# A helical minibinder on an IS200-like transposase domain

The starting design was a 75-residue, three-helix minibinder, set against a transposase IS200-like domain-containing protein from Candidatus Collierbacteria.

Target sequence: MRIRSLAHTRYQHQFHIVWGTKYRRRFIIPAVKVELVRMIFDFIKTQPELHIETLNTDYDHIHMQIEMPPSILESSVVQRIKWITSIKLKKKFGFINKMYLKRQSVWSAGYFSSTIGLNEEQIKEYIQHQGRKDKPAQVKLGFS

Starting design: MLEEIAEAFVRNVLENADPDEKKEELVVYDAKVRMKFFFQELAKKLGLSEEEVERLLKEASELAKEAYEKIIKSQ

Modelled complex:
């Protein structure tokens, strides 16, 4: 875990944050993506302690790799981005405004963050010894 | 291990979802998307091939459906 220059002697992993559109509506078409990315970077420019490494979207999900100091609550950053972009997207794109109720966010509640405390060494060992499982991958025919 | 990962993702999605977004289809879909990003990042750290990542995601996706059912039963 690495903390870039914030604690001087500490490490902090980058946060990988994923969230989606409310009801998984696929409104992040290319024109919307351009504006959404700009809106998020405009917000980040006002936050000198935050640094975005990557920002990508699919039609109904957004993925952000961001660095922040330990003094900043991750959920607050996500909440502010969601709030600001929901308002601006509704104002800029009439079709998005029509998809949701006036008080309703364009975003689904909640998000994923890579700060889930999983043991990387145990995961690595599981992957390396997959042939030791009772059910090989080909037994499950589910679609991912 | 993989079951625990799938359960963690499904639980997180479900516990943070609005009431009208708690049905299995939406919860499992979100969990699968999030696990895809998680495994892709893990693969970079561990040097896993794209094929290994796809196999892990396929297995985890099936476990996500089972995890949803397990969590709902316990609530």
């Amino acid at each position: 875990m690495r903390i870039r220059s914030l604690a001087h002697t500490r490490y902090q992993h980058q946060f990988h944050i994923v969230w989606g559109t409310k009801y998984r509506r696929r409104f992040i078409i290319p024109a919307v993506k351009v504006e959404l990315v700009r809106m998020i970077f405009d917000f980040i420019k006002t936050q000198p302690e935050l640094h975005i490494e990557t920002l990508n979207t699919d039609y109904d999900h957004i993925h952000m790799q961001i660095e922040m100091p330990p003094s900043i609550l991750e959920s607050s950053v996500v909440q502010r981005i969601k709030w600001i972009t929901s308002i601006k997207l509704k104002k800029k794109f009439g079709f998005i405004n029509k998809m949701y109720l006036k008080r309703q966010s364009v975003w689904s509640a909640g998000y994923f963050s890579s700060t889930i405390g999983l043991n990387e060494e145990q995961i690595k060992e599981y992957i390396q010894h997959q042939g030791r499982k009772d059910k090989p991958a080909q037994v499950k025919l589910g679609f991912s | 291990m993989l079951e625990e990962i799938a359960e963690a993702f499904v639980r997180n999605v479900l516990e943070n979802a609005d009431p009208d977004e708690k049905k299995e289809e939406l919860v499992v879909y979100d969990a699968k998307v999030r696990m895809k990003f998680f495994f892709q990042e893990l693969a970079k750290k561990l040097g896993l091939s794209e094929e290994e990542v796809e196999r892990l995601l396929k297995e985890a996706s099936e476990l996500a459906k089972e995890a949803y059912e397990k969590i709902i039963k316990s609530q």

Binder helix 2 lay across the target's strands, near Val18 and His63, and reached a target helix bearing Ile123 and Ile127. Helices 1 and 3 flanked it, while an acidic binder loop faced the target's Lys22, Tyr23 and Arg24. All structures and binding outcomes here were computed, and none was measured.

Each variant made replacements in the binder and was compared with the working design, the best found up to that point.

## Helix 2 and its neighbours

The first variant combined F37Q and L46I. Phe37 had rested on the target's Val18 and His63, and Leu46 on its Lys124. The pair was predicted to impair binding severely. Gln37 hydrogen-bonded to His63, but Ile46 lost its contact and the binder shifted. A polar amide may have been a poor substitute for a broad ring.

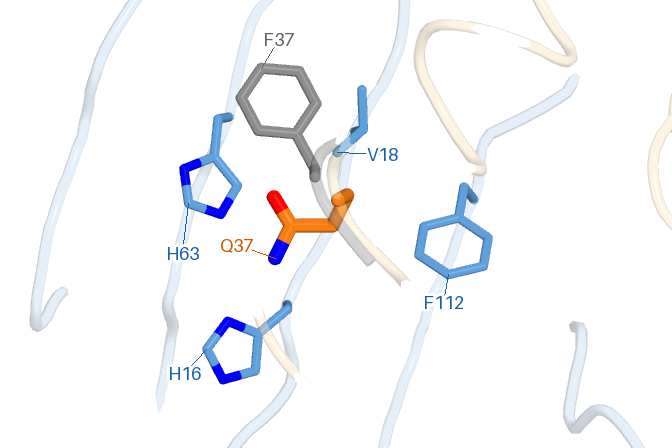
F37Q beside target Val18, His63 and Phe112, with the old side chain gray, the new one orange and target residues blue. In every panel, a dashed line is a polar contact in that particular model; some don't hold up in repeat predictions, and the text doesn't count them.

L26T and Y29H altered two residues lying against the target's Arg24; Tyr29 also hydrogen-bonded to its Asp60. This variant was far less likely to bind, by the model. His29 kept the hydrogen bond, but Thr26 only grazed Arg24, so the smaller side chains probably covered this patch less well.

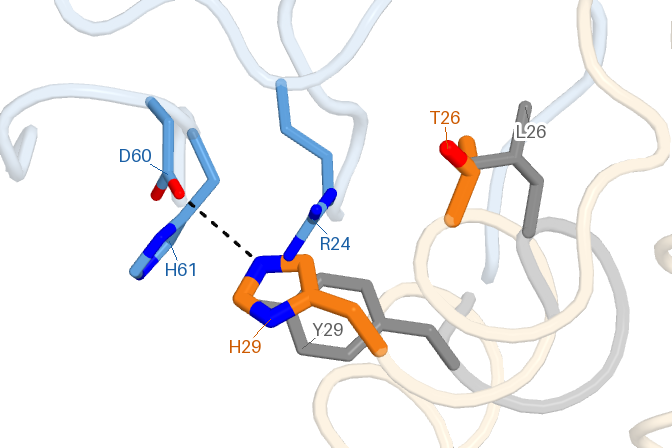
L26T and Y29H near target Arg24, Asp60 and His61.

Next came F9G and V33E, where Phe9 had touched the target's Phe112 and Val33 its His61. The prediction was strongly deleterious. Glu33 still met His61, but Gly9 made no lasting contact and the binder moved. Glycine both removes the ring and tends to destabilize helices, and either could have contributed.

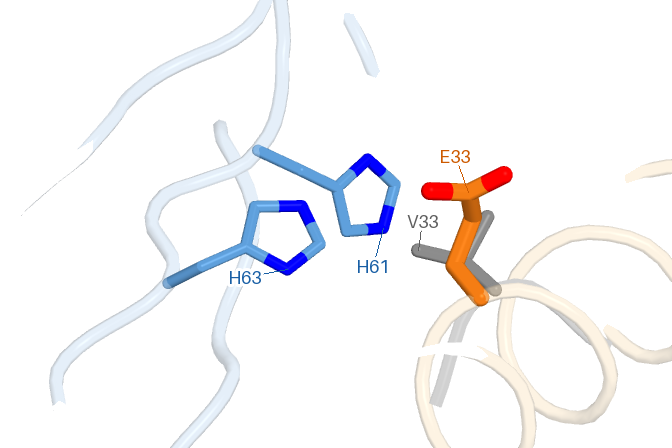
V33E near target His61 and His63.

## The acidic loop and the aromatic patch

E21F was paired with E62I. Glu21 had formed salt bridges with the target's Lys22 and Arg24 and a hydrogen bond to its Tyr23 backbone; Glu62 had no regular partner. Binding was predicted to be greatly impaired. The model could not place this binder reliably, leaving its contacts unknown, though phenylalanine cannot supply those polar bonds.

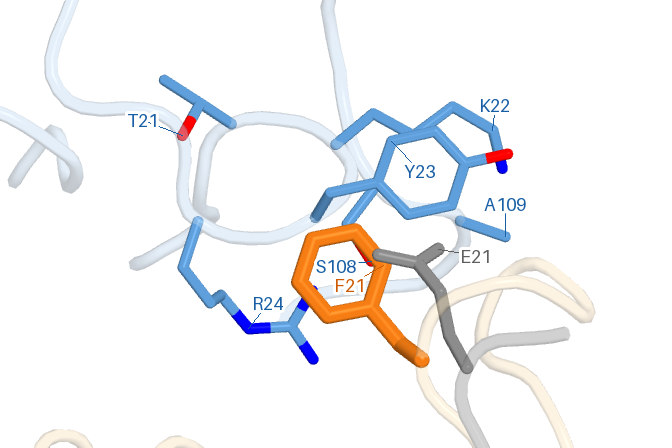
E21F, overlaid on the earlier design's pose, near target Lys22, Tyr23, Arg24 and Ser108.

N12H and R34Y changed Asn12, which had brushed the target's Tyr111, and Arg34, which had lain against its Tyr111 and Phe112. Together they were predicted to improve binding, and both entered the working design. His12 hydrogen-bonded to the Tyr111 backbone and met target Phe143, while Tyr34 added target Val18 to its partners. A ring plausibly suited this nonpolar patch, although the new hydrogen bond may have mattered as much.

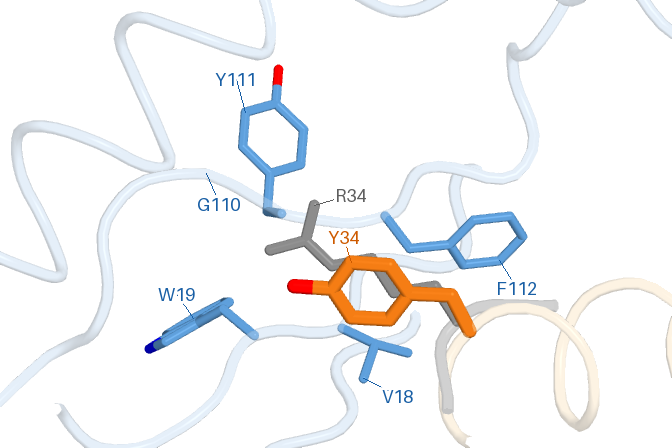
R34Y near target Val18, Tyr111 and Phe112.

In the M1V and D20Y variant, Met1 had touched the target's Ile123 and Tyr126, and Asp20 had bonded to its Lys22 and Tyr23. The model judged binding less likely. Val1 lost Ile123, and Tyr20 leaned on Tyr23 without the salt bridge or hydrogen bond. Either loss could explain the decline.

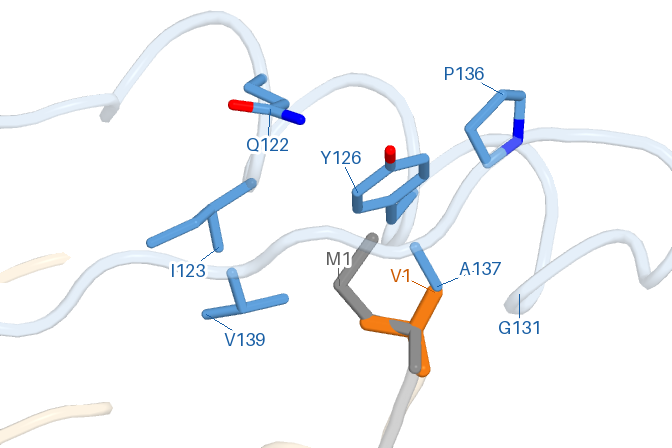
M1V near target Ile123, Tyr126 and Ala137.

F9I and Y34S replaced two rings: Phe9, now against the target's Phe112, Ile116 and Phe143, and Tyr34, against its Val18, Tyr111 and Phe112. A large impairment was predicted. Both new residues reached only Phe112, suggesting that this patch needed more bulk.

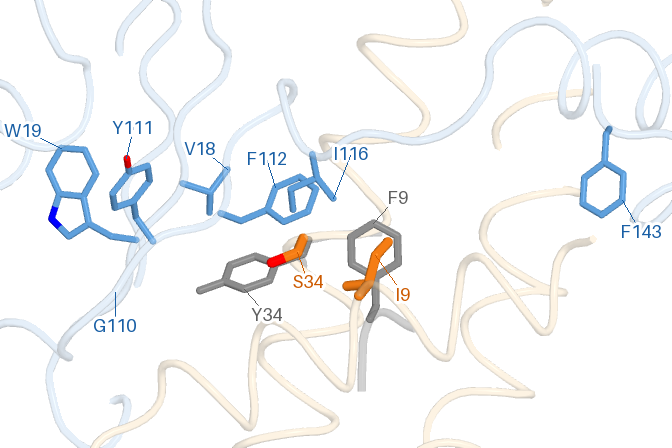
F9I and Y34S near target Val18, Tyr111, Phe112, Ile116 and Phe143.

H12I and K45N exchanged His12, bonded to the target's Tyr111 backbone, and Lys45, salt-bridged to its Glu120. They were predicted to be deleterious. Asn45 bonded to the target's Leu118 backbone, while Ile12 met its Gln130 and binder Met1 lost its contacts. Without the histidine's hydrogen bond, helix 1 may have been less well anchored.

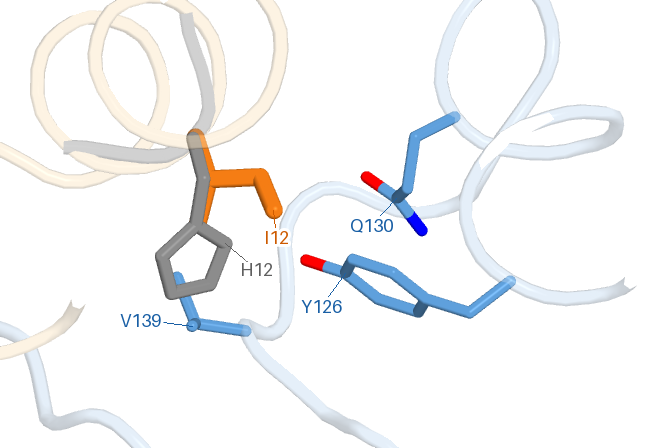
H12I near target Tyr126, Gln130 and Val139, with the old binder overlaid on the new pose.

E21L and L46N revisited Glu21, with its polar bonds to the target's Lys22, Tyr23 and Arg24, and Leu46, beside target Lys124. By the model, binding became much less likely. Asn46 hydrogen-bonded to Lys124, but Leu21 made only packing contacts, and binder Asp20 lost its Lys22 salt bridge too. Removing the carboxylate probably loosened the loop's hold.

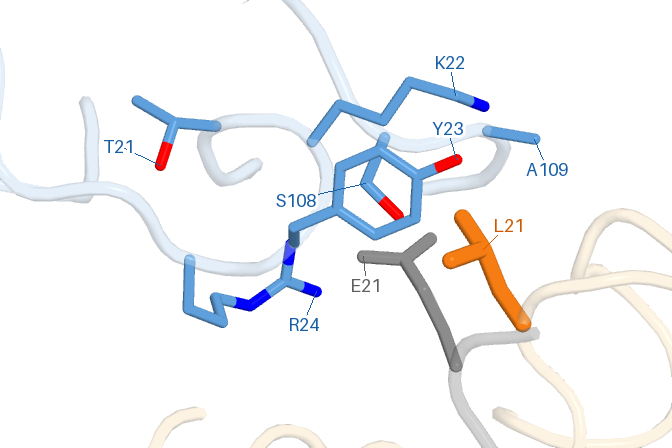
E21L near target Lys22, Tyr23 and Arg24.

## Around the rim

I5F and L26W enlarged Ile5, in faint contact with the target's Ile123, and Leu26, against its Tyr23 and Arg24. The pair was predicted to be neutral and was not kept. Phe5 reached target Ile123, Val139 and Leu141, while Trp26 kept leucine's partners. Extra bulk here seemed tolerated but unrewarded.

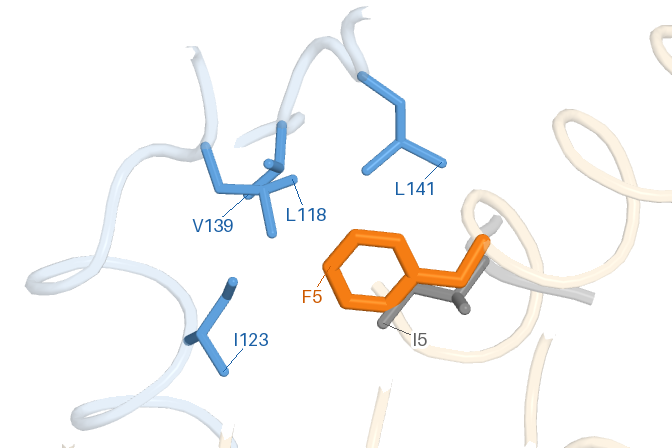
I5F near target Ile123, Val139 and Leu141.

M1I changed the contact with the target's Ile123 and Tyr126, and E21Q removed the charge facing its Lys22 and Arg24. This was predicted to impair binding greatly. Ile1 retained methionine's partners, and Gln21 hydrogen-bonded to target Lys22 and Ser108 but formed no salt bridges. Because glutamine closely matches glutamate in shape, charge was the likeliest missing ingredient.

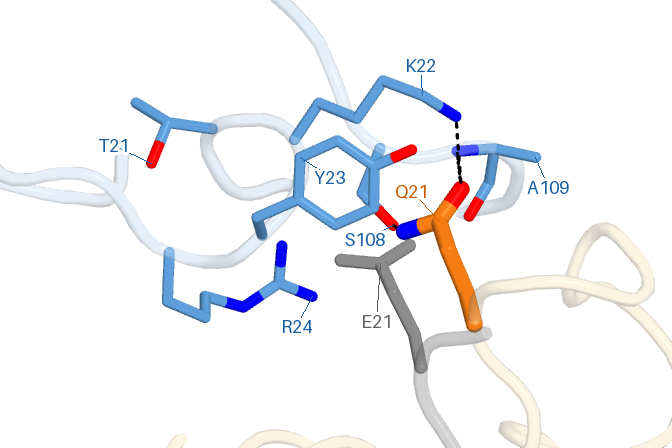
E21Q near target Lys22, Tyr23, Arg24 and Ser108.

L42E and E52Q affected Leu42, which rested on the target's Ile123, and Glu52, which skimmed its Ile127. Predicted binding was essentially unchanged, and the working design stood. Glu42 made only glancing contacts, Gln52 no consistent ones, and binder Lys45 lost its salt bridge to target Glu120. These interactions were apparently dispensable.

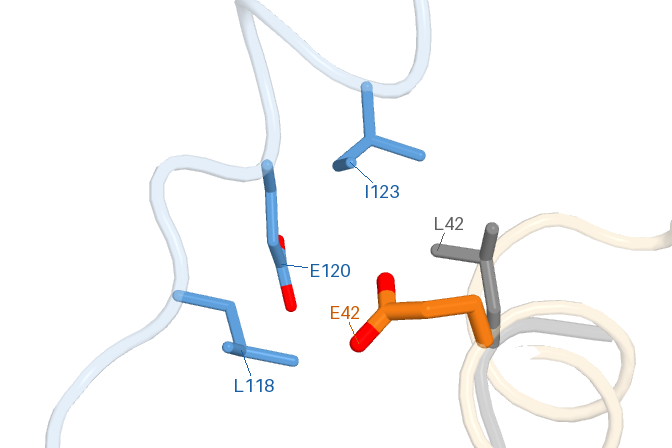
L42E near target Leu118, Glu120 and Ile123.

On helix 3, L56F and E59K replaced Leu56, beside the target's Ile127, and Glu59, which had no stable contact. They were predicted to be neutral and were left behind. Phe56 spread onto target Tyr126 and Gln130, and Lys59 brushed Gln130. Wider coverage of this edge seemed to add little.

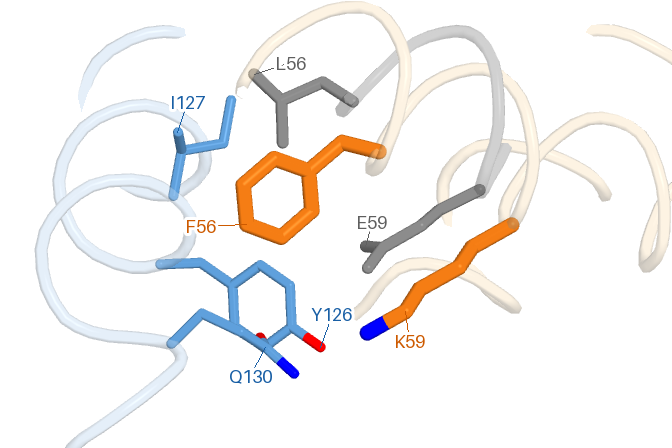
L56F and E59K near target Tyr126, Ile127 and Gln130.

E4A and I5V trimmed residues that had lightly touched the target's Val139 and Ile123, respectively. The variant was about as likely to bind, by the model, and was not adopted. Ala4 lay clear of the target and Val5 settled against Ile123; such marginal contacts probably carried little weight.

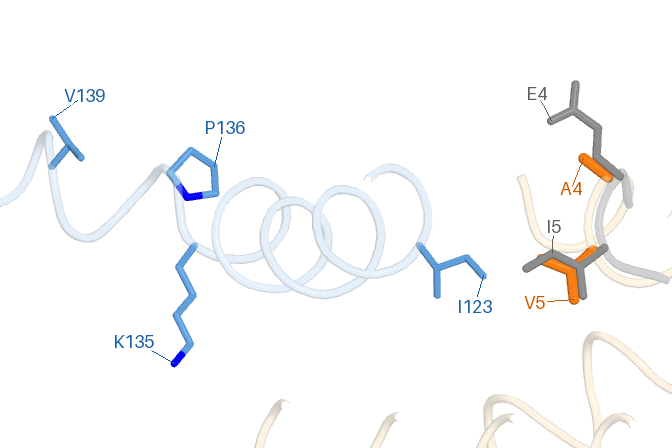
E4A and I5V near target Ile123 and Val139.

## Along helices 2 and 1

D30I and L46M replaced Asp30, salt-bridged to the target's Arg24, and Leu46, against its Lys124. They were predicted to be beneficial, and both joined the working design. Ile30 lay along Arg24, and Met46 extended to target Gln128. Binder Glu21 also lost its Arg24 salt bridge, which suggested that Arg24 could be served by nonpolar packing. Methionine's reach may have helped too, but neither replacement was tested alone.

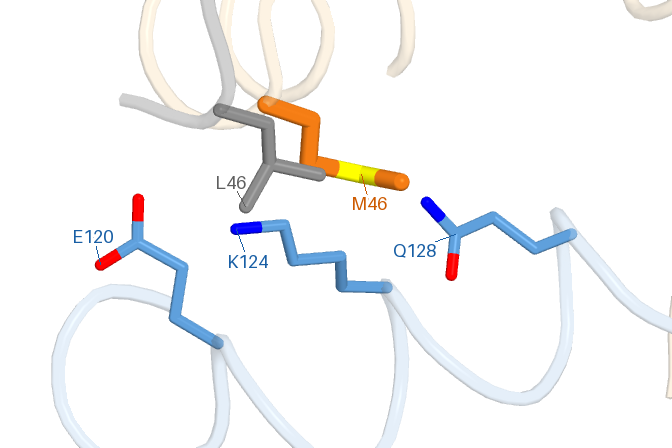
L46M near target Glu120, Lys124 and Gln128.

Y34W and F37K changed Tyr34, on the target's Val18, Tyr111 and Phe112, and Phe37, on its Val18, His61, His63 and Phe112. The model predicted a severe impairment. Trp34 kept its partners and added target Gly110, whereas Lys37 gained target His16 but left His61 and His63. A charge in this largely nonpolar site was the likelier cause, though tryptophan could have contributed.

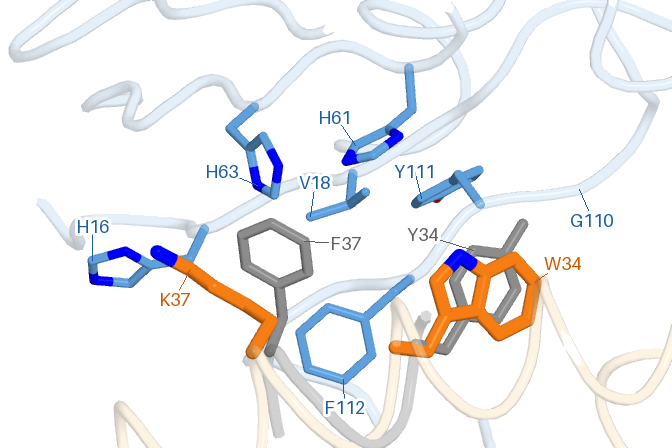
Y34W and F37K near target Val18, His61, His63, Tyr111 and Phe112.

L2I and F37L altered Leu2, against the target's Tyr126, and the same Phe37 ring over its strands. Binding was predicted to be impaired. Ile2 lost contact, and Leu37, like lysine, reached target His16 but not His61 or His63. Hydrophobicity alone seemed not to replace the flat ring.

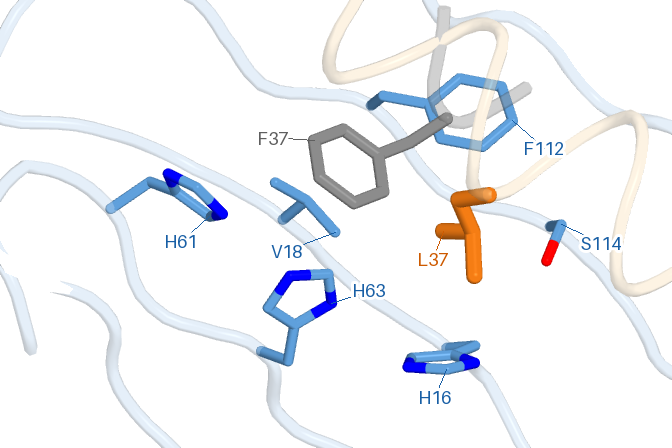
F37L near target His16, Val18, His61, His63 and Phe112.

I5T and F9W changed Ile5, by now without a steady partner, and Phe9, which touched the target's Phe112. This variant was more likely to bind, by the model, and became the working design. Thr5 hydrogen-bonded to target Asn119, and Trp9 covered target Phe112, Ile116 and Leu118. The larger ring and the new polar bond may both have secured helix 1.

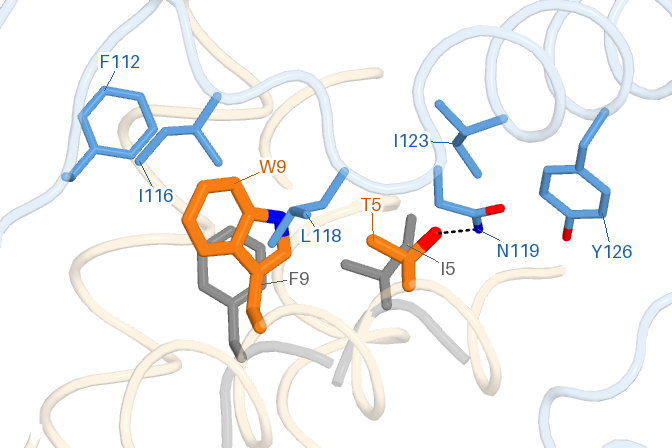
I5T and F9W near target Phe112, Ile116, Leu118 and Asn119.

## What this target wants

The best design overall carried I5T, F9W, N12H, D30I, R34Y and L46M. It was predicted to bind far better than the starting design, with a confidently modelled interface.

Final design: MLEETAEAWVRHVLENADPDEKKEELVVYIAKVYMKFFFQELAKKMGLSEEEVERLLKEASELAKEAYEKIIKSQ

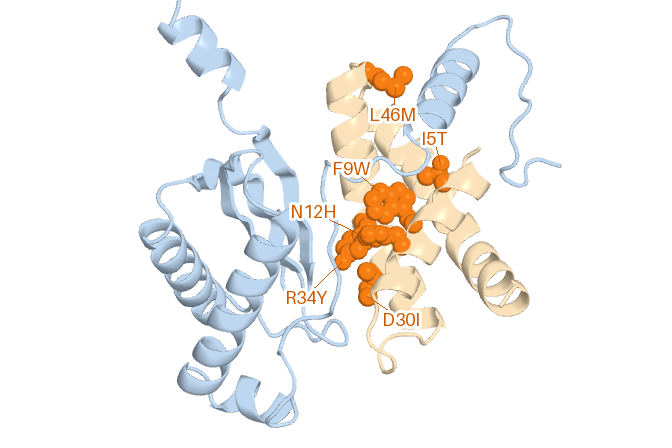
The final complex, with the target pale blue, the binder pale orange and side chains that differ from the start as orange spheres.

Since replacements came in pairs, single-position preferences remained inferences. The predictions favored an aromatic core of binder Trp9, Tyr34 and Phe37 around the target's Phe112, with Phe37 also covering its Val18, His61 and His63. They favored an acidic binder loop, especially Glu21, facing target Lys22, and binder Leu26, Tyr29 and Ile30 packed around target Arg24.

Around that core, the predictions favored hydrogen bonds from binder His12 to the target's Tyr111 backbone and from binder Thr5 to its Asn119, with a flexible Met46 along the target helix. Extra bulk at binder positions 5, 26 and 56 brought no predicted gain. The changes to avoid were shrinking the core rings, putting a nonaromatic residue at position 37 and removing the loop's negative charge.